The target is a cytochrome c domain-containing protein from Nevskiales.

Target sequence: MRSRIRSRRSRLIIGSWILLLAISPGANTIAQTPQGQVRNSVNPNRVIYTPTNGQTIYLDRCALCHQPDGKGKTDGSNGFPPLTGLSEWMSLREGQLYVAHAIIYGPYWGDVLVGDQYYFGMMPRFGPRFTNEQIVAVIRYVAEELNTPLPGYKPITVQLVEEARRLPDTMDAVREERSMLPFR

Starting minibinder sequence: MKKDIDKLAEQVQDVLDEIFDIIDENPDASDYLKEAKKKLKKQFKKIKDLKKDIDKIKDEKKINRYDAAFLDILEDYLEMLEDFYEDEIKKLLQ

Computed backbone of the complex, before any changes:
């Protein structure tokens, strides 16, 4: 039995990719999103990071700024807000939707108020490089391990992350979505 | 002025994208140390160039205090990224 699979597999992958691009809805069937502003869509060429465990993703990609315990930094002009104190938001559809959209978009903040502390900074955009499953996993870790879920809490779904990717792809939208949530 | 600040913020996101691409492609830097190090040095130079661009904008006489404060925050953020990724790579290389 000969091992010819490696050569045939490479050709099939290339061929499939070309065909998908040729049939893409972006060619004829949808309103075009400006390419330079697309943060809401997964970029297949950037989906390299494969872990699916929420704690692993958090420690690898979030904990530098938000700290391993999620308490953030509470002093200095470029502090990072806590990811604790989110139990109420995580019990709300709109709270989960906002948190998913913030991870996807990578907002830059002039003045984010949490309690009595203002936070200023910039968050990396993860929408192009994270799958919906990875975003679900890290949000669940935050909601269930860095917070205590309230009665009636339901874990975020892949469908809600898909909805977040359809929200307006702008900083103004992310800011407005946050403004509609209960004060924390 | 707002357009220049938005462009800088976007350029920072582009640098972050490239740094994450390098880290994601090289989960064990011991296997690809020379090439990964070269690519990361290129990104660190872009961070230094962005800090110079911020300084140039801050020297303009018509910048308002809110834009100046945001540029200070962006510069501090770039410095944090430079220190973190440089130190993280040093750990992987040693």
């Amino acid at each position: 039995m000969r091992s010819r699979i490696r050569s045939r597999r490479s050709r099939l992958i290339i061929g499939s990719w070309i065909l998908l691009l040729a049939i893409s809805p972006g060619a004829n069937t949808i309103a075009q999103t400006p390419q330079g502003q697309v943060r809401n869509s997964v970029n297949p060429n950037r989906v390299i990071y494969t872990p699916t465990n929420g704690q692993t993703i958090y420690l690898d990609r979030c904990a530098l700024c938000h700290q391993p315990d999620g308490k953030g930094k509470t002093d200095g002009s470029n502090g990072f807000p806590p990811l604790t104190g989110l139990s109420e938001w995580m019990s709300l559809r709109e709270g989960q939707l906002y948190v998913a959209h913030a991870i996807i978009y990578g907002p830059y903040w002039g003045d984010v108020l949490v309690g009595d502390q203002y936070y200023f900074g910039m968050m990396p955009r993860f929408g192009p490089r994270f799958t919906n499953e990875q975003i679900v996993a890290v949000i669940r870790y935050v909601a269930e391990e860095l917070n205590t879920p309230l009665p009636g809490y339901k874990p975020i779904t892949v469908q809600l992350v898909e909805e977040a990717r359809r929200l307006p792809d702008t900083m103004d939208a992310v800011r407005e979505e946050r403004s509609m949530l209960p004060f924390r | 002025m707002k357009k220049d600040i938005d462009k800088l913020a976007e350029q920072v996101q582009d640098v972050l994208d490239e740094i994450f691409d390098i880290i994601d492609e090289n989960p064990d830097a011991s296997d690809y140390l020379k090439e990964a190090k070269k690519k990361l040095k290129k990104q660190f130079k872009k961070i230094k160039d962005l800090k110079k661009d911020i300084d140039k904008i801050k020297d303009e006489k018509k910048i308002n205090r809110y834009d100046a404060a945001f540029l200070d925050i962006l510069e501090d953020y770039l410095e944090m990224l430079e220190d973190f990724y440089e130190d993280e790579i040093k750990k992987l290389l040693q």

All structures and effects described here were computed, and real binding may differ.

## Mutant 1: Q13->S

Q13->S yielded a binder predicted to grip the target far less firmly than the reference (the best design so far, here the starting one). In binder helix 1, Q13 had hydrogen-bonded to the target backbone at G106, M123 and R125 and rested against M122, P124 and R125. Serine, probably too short to reach that backbone, only grazed M122 and R125, and the binder shifted.

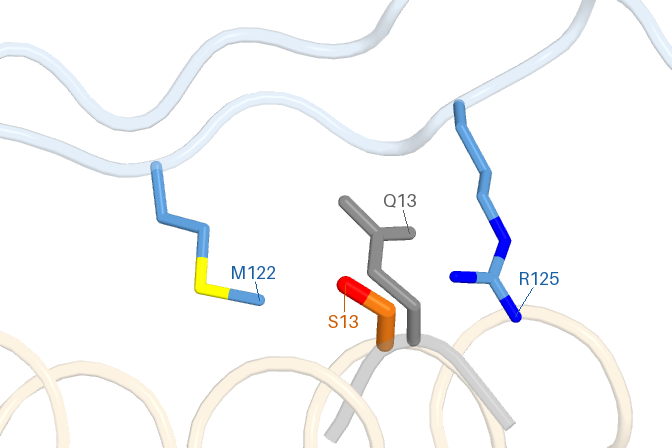
Q13->S near target M122 and R125, with the old binder overlaid on the new pose, the old side chain gray, the new one orange and target residues blue. These views use one predicted model apiece and draw its polar contacts as dashes; a bond that most other predictions lack is treated as absent in the text.

## Mutant 2: F20->I

Variant F20->I showed a loss in predicted affinity. On helix 1, the F20 ring had lain against target R61, P124, F126 and R129, whereas isoleucine merely brushed R61. The binder moved, and its Q13 lost the hydrogen bond to the target's R125 backbone. A compact, branched side chain apparently could not cover the same surface as a flat ring.

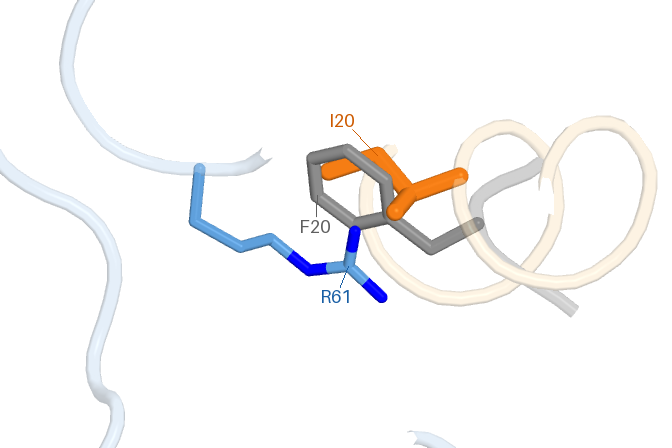
F20->I beside target R61, with the old binder overlaid on the new pose.

## Mutant 3: Y77->F

With Y77->F applied, predicted binding stayed about flat. Removing the hydroxyl from this helix 3 residue cost a hydrogen bond to the target's M122 backbone, but the ring still met F80 and M122, and binder M80 gained contact with target C65. The hydroxyl thus seemed dispensable. The reference kept its tyrosine.

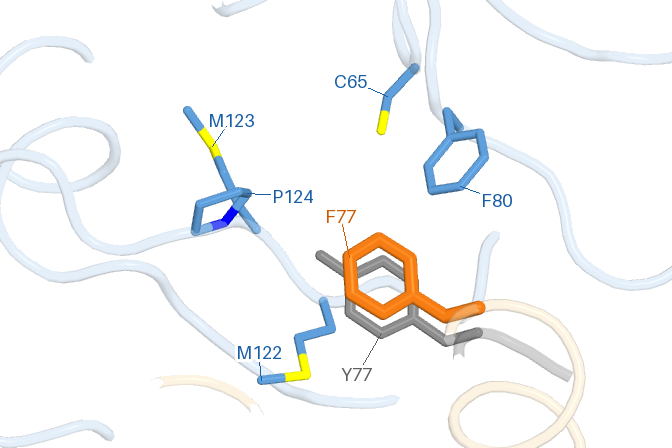
Y77->F among target C65, F80, M122, M123 and P124.

## Mutant 4: Y66->R

Y66->R gave a binder expected to hold the target more firmly, and it became the reference. Neither tyrosine nor arginine made a lasting target contact from this helix 3 position. The binder settled differently, with its I73 reaching target G121 and its F70 leaving target Y108. These contacts did not clearly explain the gain.

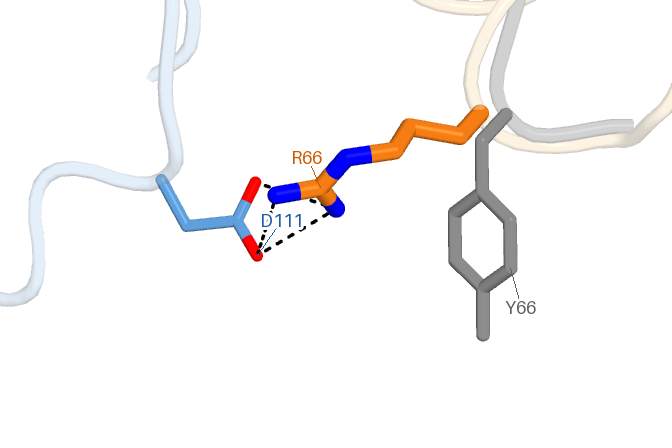
Y66->R and target D111, with the old binder overlaid on the new pose.

## Mutant 5: D6->K

Variant D6->K lost predicted affinity against the new reference. Near the start of helix 1, D6 had hydrogen-bonded to target Y108, which lysine scarcely reached. As the binder moved, its F20 also separated from target P124 and F126. Aspartate's short, hydrogen-bond-accepting side chain may have helped hold the helix in place.

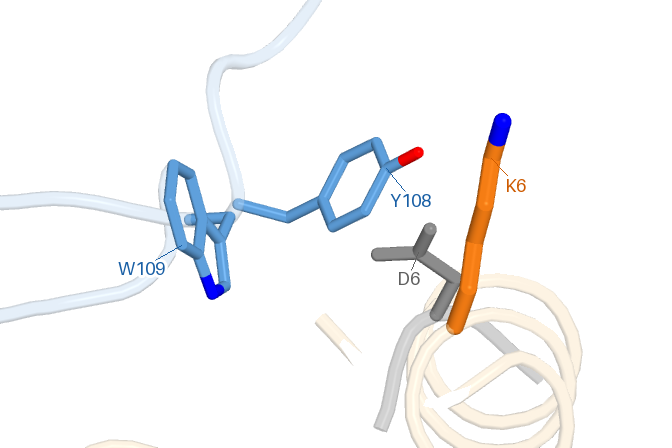
D6->K near target Y108 and W109.

## Mutant 6: Q13->L

When Q13->L was applied, modelled binding went down. Leucine kept contact with target M122 but had no amide to bond with the backbone of G106, M123 and R125. The binder shifted, and its E18 lost a salt bridge to target R46. Together with the serine result, this suggested that position 13 needed both reach and polar groups.

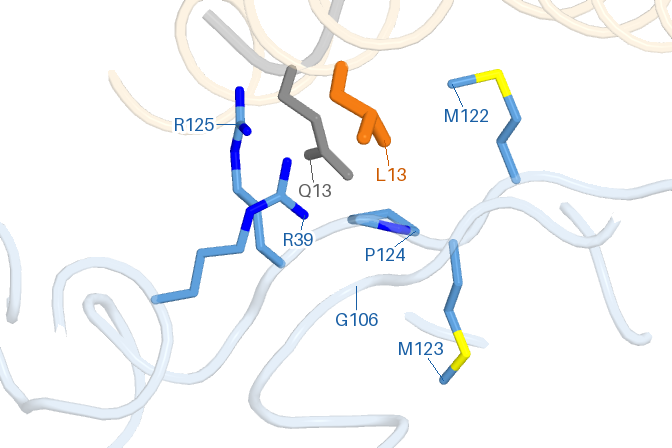
Q13->L among target R39, G106 and M122 through R125.

## Mutant 7: I73->F

I73->F produced a binder predicted to grip more tightly, and it became the reference, with R66 retained. From helix 3, isoleucine had touched target F120 and G121, and phenylalanine extended this to G79, F80 and M122. In the adjusted pose, binder A69, F70 and M80 also met target F120, Y108 and L64, respectively. The larger ring probably filled this nonpolar patch better, since glycines leave room for a close approach.

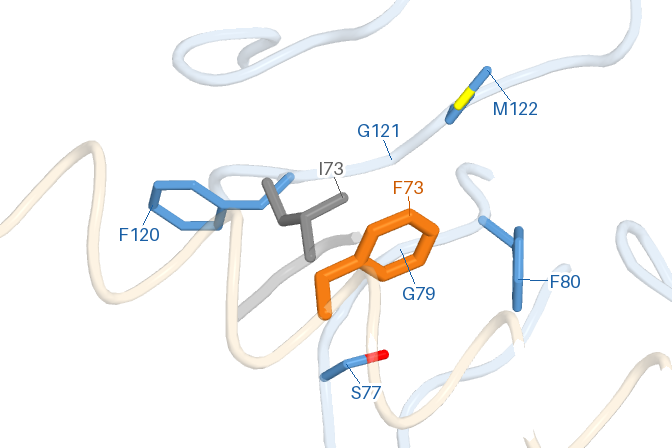
I73->F with target S77, G79, F80, F120, G121 and M122.

## Mutant 8: F70->R

For variant F70->R, computed affinity fell. This helix 3 residue exchanged contact with target Y108 for contact with W109, and the hydrogen bond from binder D6 switched likewise. Binder Q13 gained a hydrogen bond to target R39 but lost its hold on P124 and the R125 backbone. Phenylalanine against Y108 may have supported a better placement of helix 1.

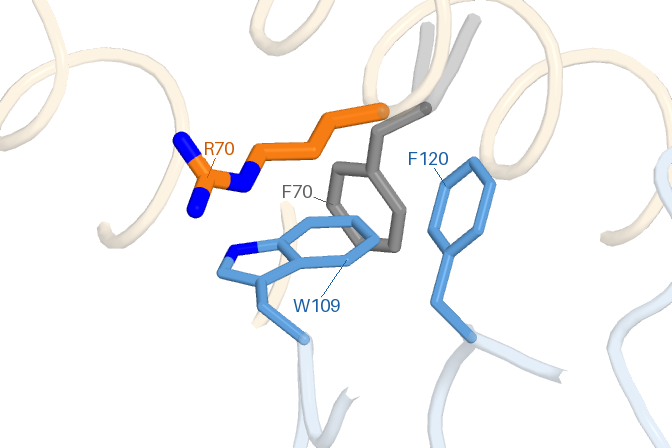
F70->R near target W109 and F120, with the old binder overlaid on the new pose.

## Mutant 9: D17->S

Applying D17->S lowered predicted binding. Midway along helix 1, D17 had formed salt bridges with target R46, R125 and R129. Serine preserved only the backbone hydrogen bond involving R129. The likely cost was the removal of a negative charge from a cluster of positive ones.

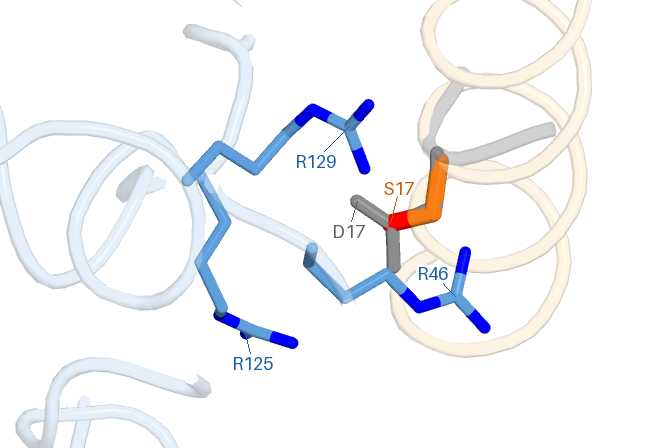
D17->S among target R46, R125 and R129.

## Mutant 10: D21->Y

D21->Y yielded a binder expected to hold on less firmly than the reference. One helical turn beyond D17, binder D21 had paired with target R46 and R129. Tyrosine lay against R46 and I48 but could form no salt bridges, and as the binder moved, its E10 lost the one to target R125. The added ring apparently did not make up for the missing charge.

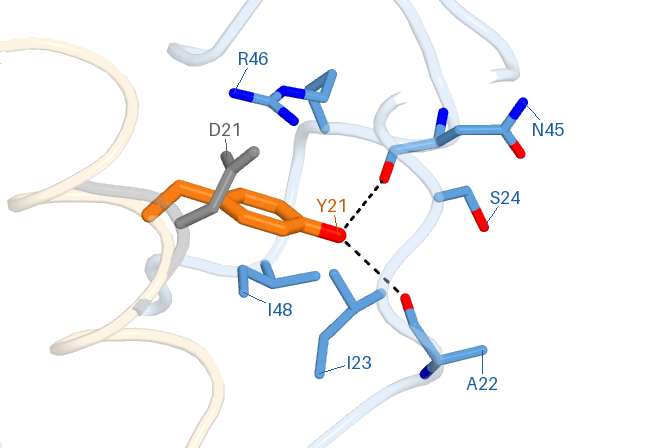
D21->Y near target N45, R46 and I48, with the old binder overlaid on the new pose.

## Mutant 11: F20->L

Variant F20->L showed reduced affinity in the prediction. Leucine retained target R61 and R129, more than isoleucine had managed, yet it also missed P124 and F126. Again the binder shifted and its Q13 lost the bond to the target's R125 backbone. Both mutants suggested that hydrophobicity alone was insufficient without the breadth of a ring.

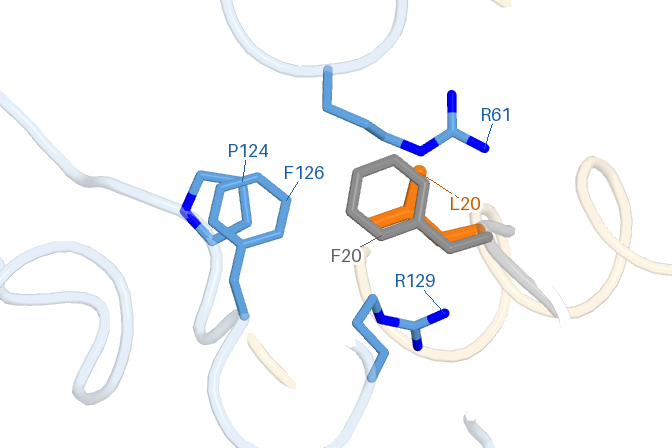
F20->L with target R61, P124, F126 and R129.

## Mutant 12: E18->D

With E18->D in place, computed binding dropped. The shorter acid on helix 1 still formed the salt bridge to target R46, and binder E25 and D76 even gained contacts with target I48 and S77, so the contacts did not account for the loss. Aspartate's lower preference for helices was one possible cause.

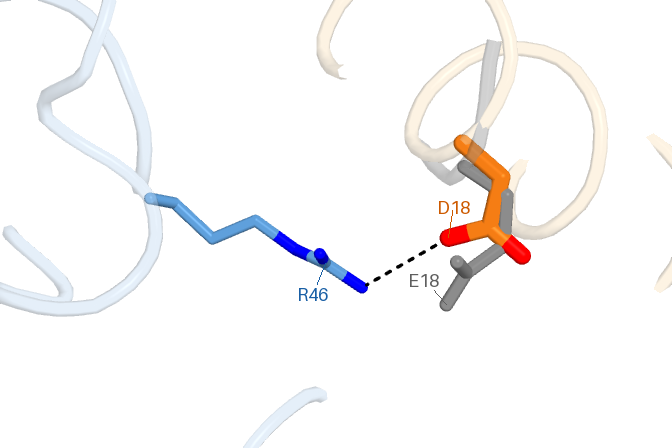
E18->D beside target R46.

## Mutant 13: D24->W

D24->W gave a binder with a far weaker predicted grip. At the end of helix 1, D24 had formed salt bridges with target R61 and R129 while touching I48 and Y49. The binder now adopted a different pose, with tryptophan against R61, P124 and F126, a surface previously occupied by binder F20. Lost charge and added bulk may both have contributed.

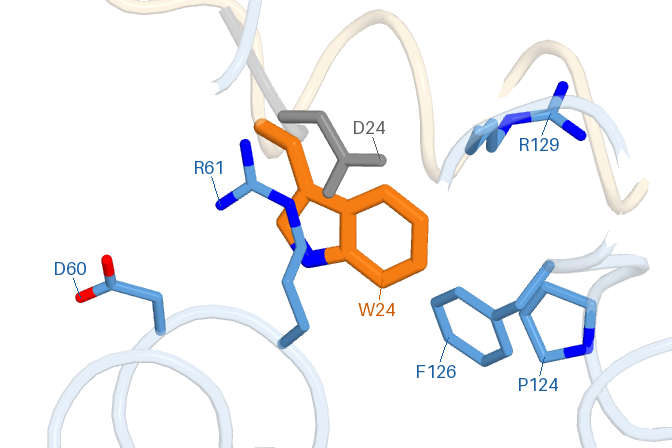
D24->W with target D60, R61, P124, F126 and R129, the old binder overlaid on the new pose.

## Mutant 14: D21->Q

Variant D21->Q came out lower in modelled affinity. Glutamine replaced the salt bridges to target R46 and R129 with hydrogen bonds and added one to the N45 backbone, while binder D17 lost its salt bridge to target R125. As with tyrosine, neutral contacts seemed a poor substitute for an acid facing these arginines.

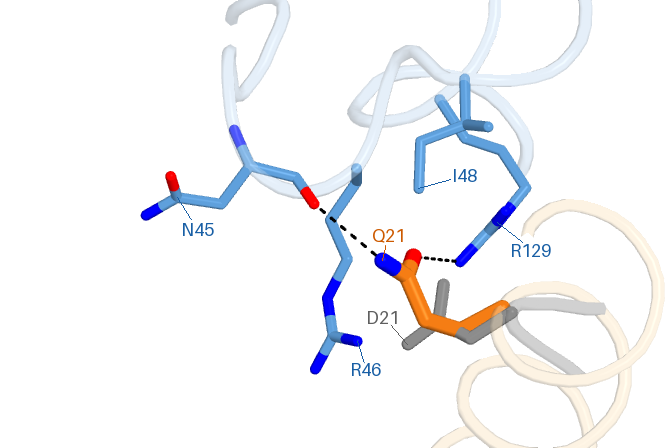
D21->Q among target N45, R46, I48 and R129.

## Mutant 15: F70->H

Once F70->H was applied, predicted binding declined. Histidine touched target F120 instead of Y108. Binder E10 gained a hydrogen bond to Y108 but lost its salt bridge to target R125. As with arginine here, binder D6 lost its bond to Y108 and binder Q13 left target P124, suggesting that a polar replacement at position 70 disturbed helix 1.

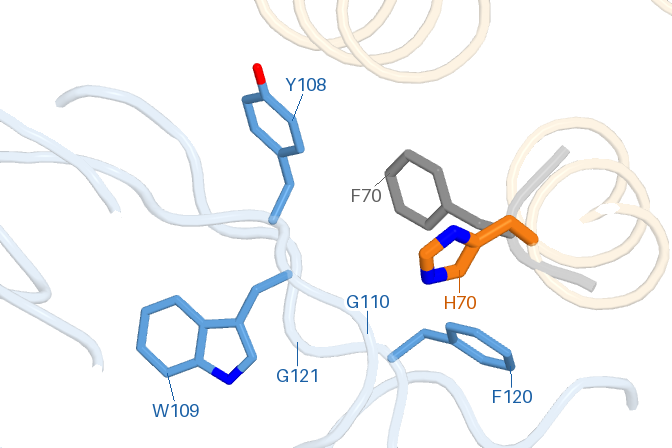
F70->H near target Y108, W109, G110, F120 and G121.

## The resulting design

The best design overall was mutant 7, carrying Y66->R + I73->F. It had a confidently modelled interface and was predicted to bind far better than the starting design.

Final sequence: MKKDIDKLAEQVQDVLDEIFDIIDENPDASDYLKEAKKKLKKQFKKIKDLKKDIDKIKDEKKINRRDAAFLDFLEDYLEMLEDFYEDEIKKLLQ

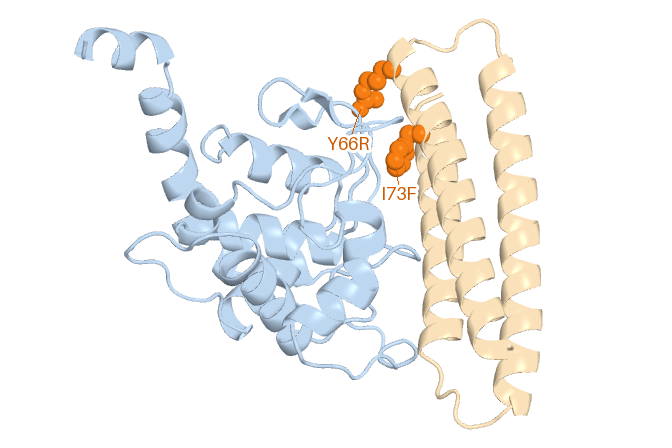
The final complex, with the target pale blue, the binder pale orange and the side chains that differ from the start as orange spheres.

On binder helix 1, the predictions favored acids facing the target's arginines. D17, D21 and D24 engaged R46, R61, R125 and R129, supported by E10, D14 and E18, with glutamate preferred to aspartate at position 18. They also favored aspartate at 6 for target Y108, glutamine at 13 to reach the target backbone, and phenylalanine at 20 to cover target P124 and F126.

On helix 3, they favored aromatic rings: F70 against target Y108, F73 across G79, F80 and F120 through M122, and either tyrosine or phenylalanine at 77. Arginine was preferred to tyrosine at 66 for unclear reasons, even though it ended up near the like-charged target R175.

The changes to avoid, by these predictions, were neutralizing binder positions 17, 21 or 24 (especially with tryptophan at 24), placing lysine at 6, removing the amide at 13, and replacing the ring at 20 with an aliphatic side chain or the ring at 70 with a polar one.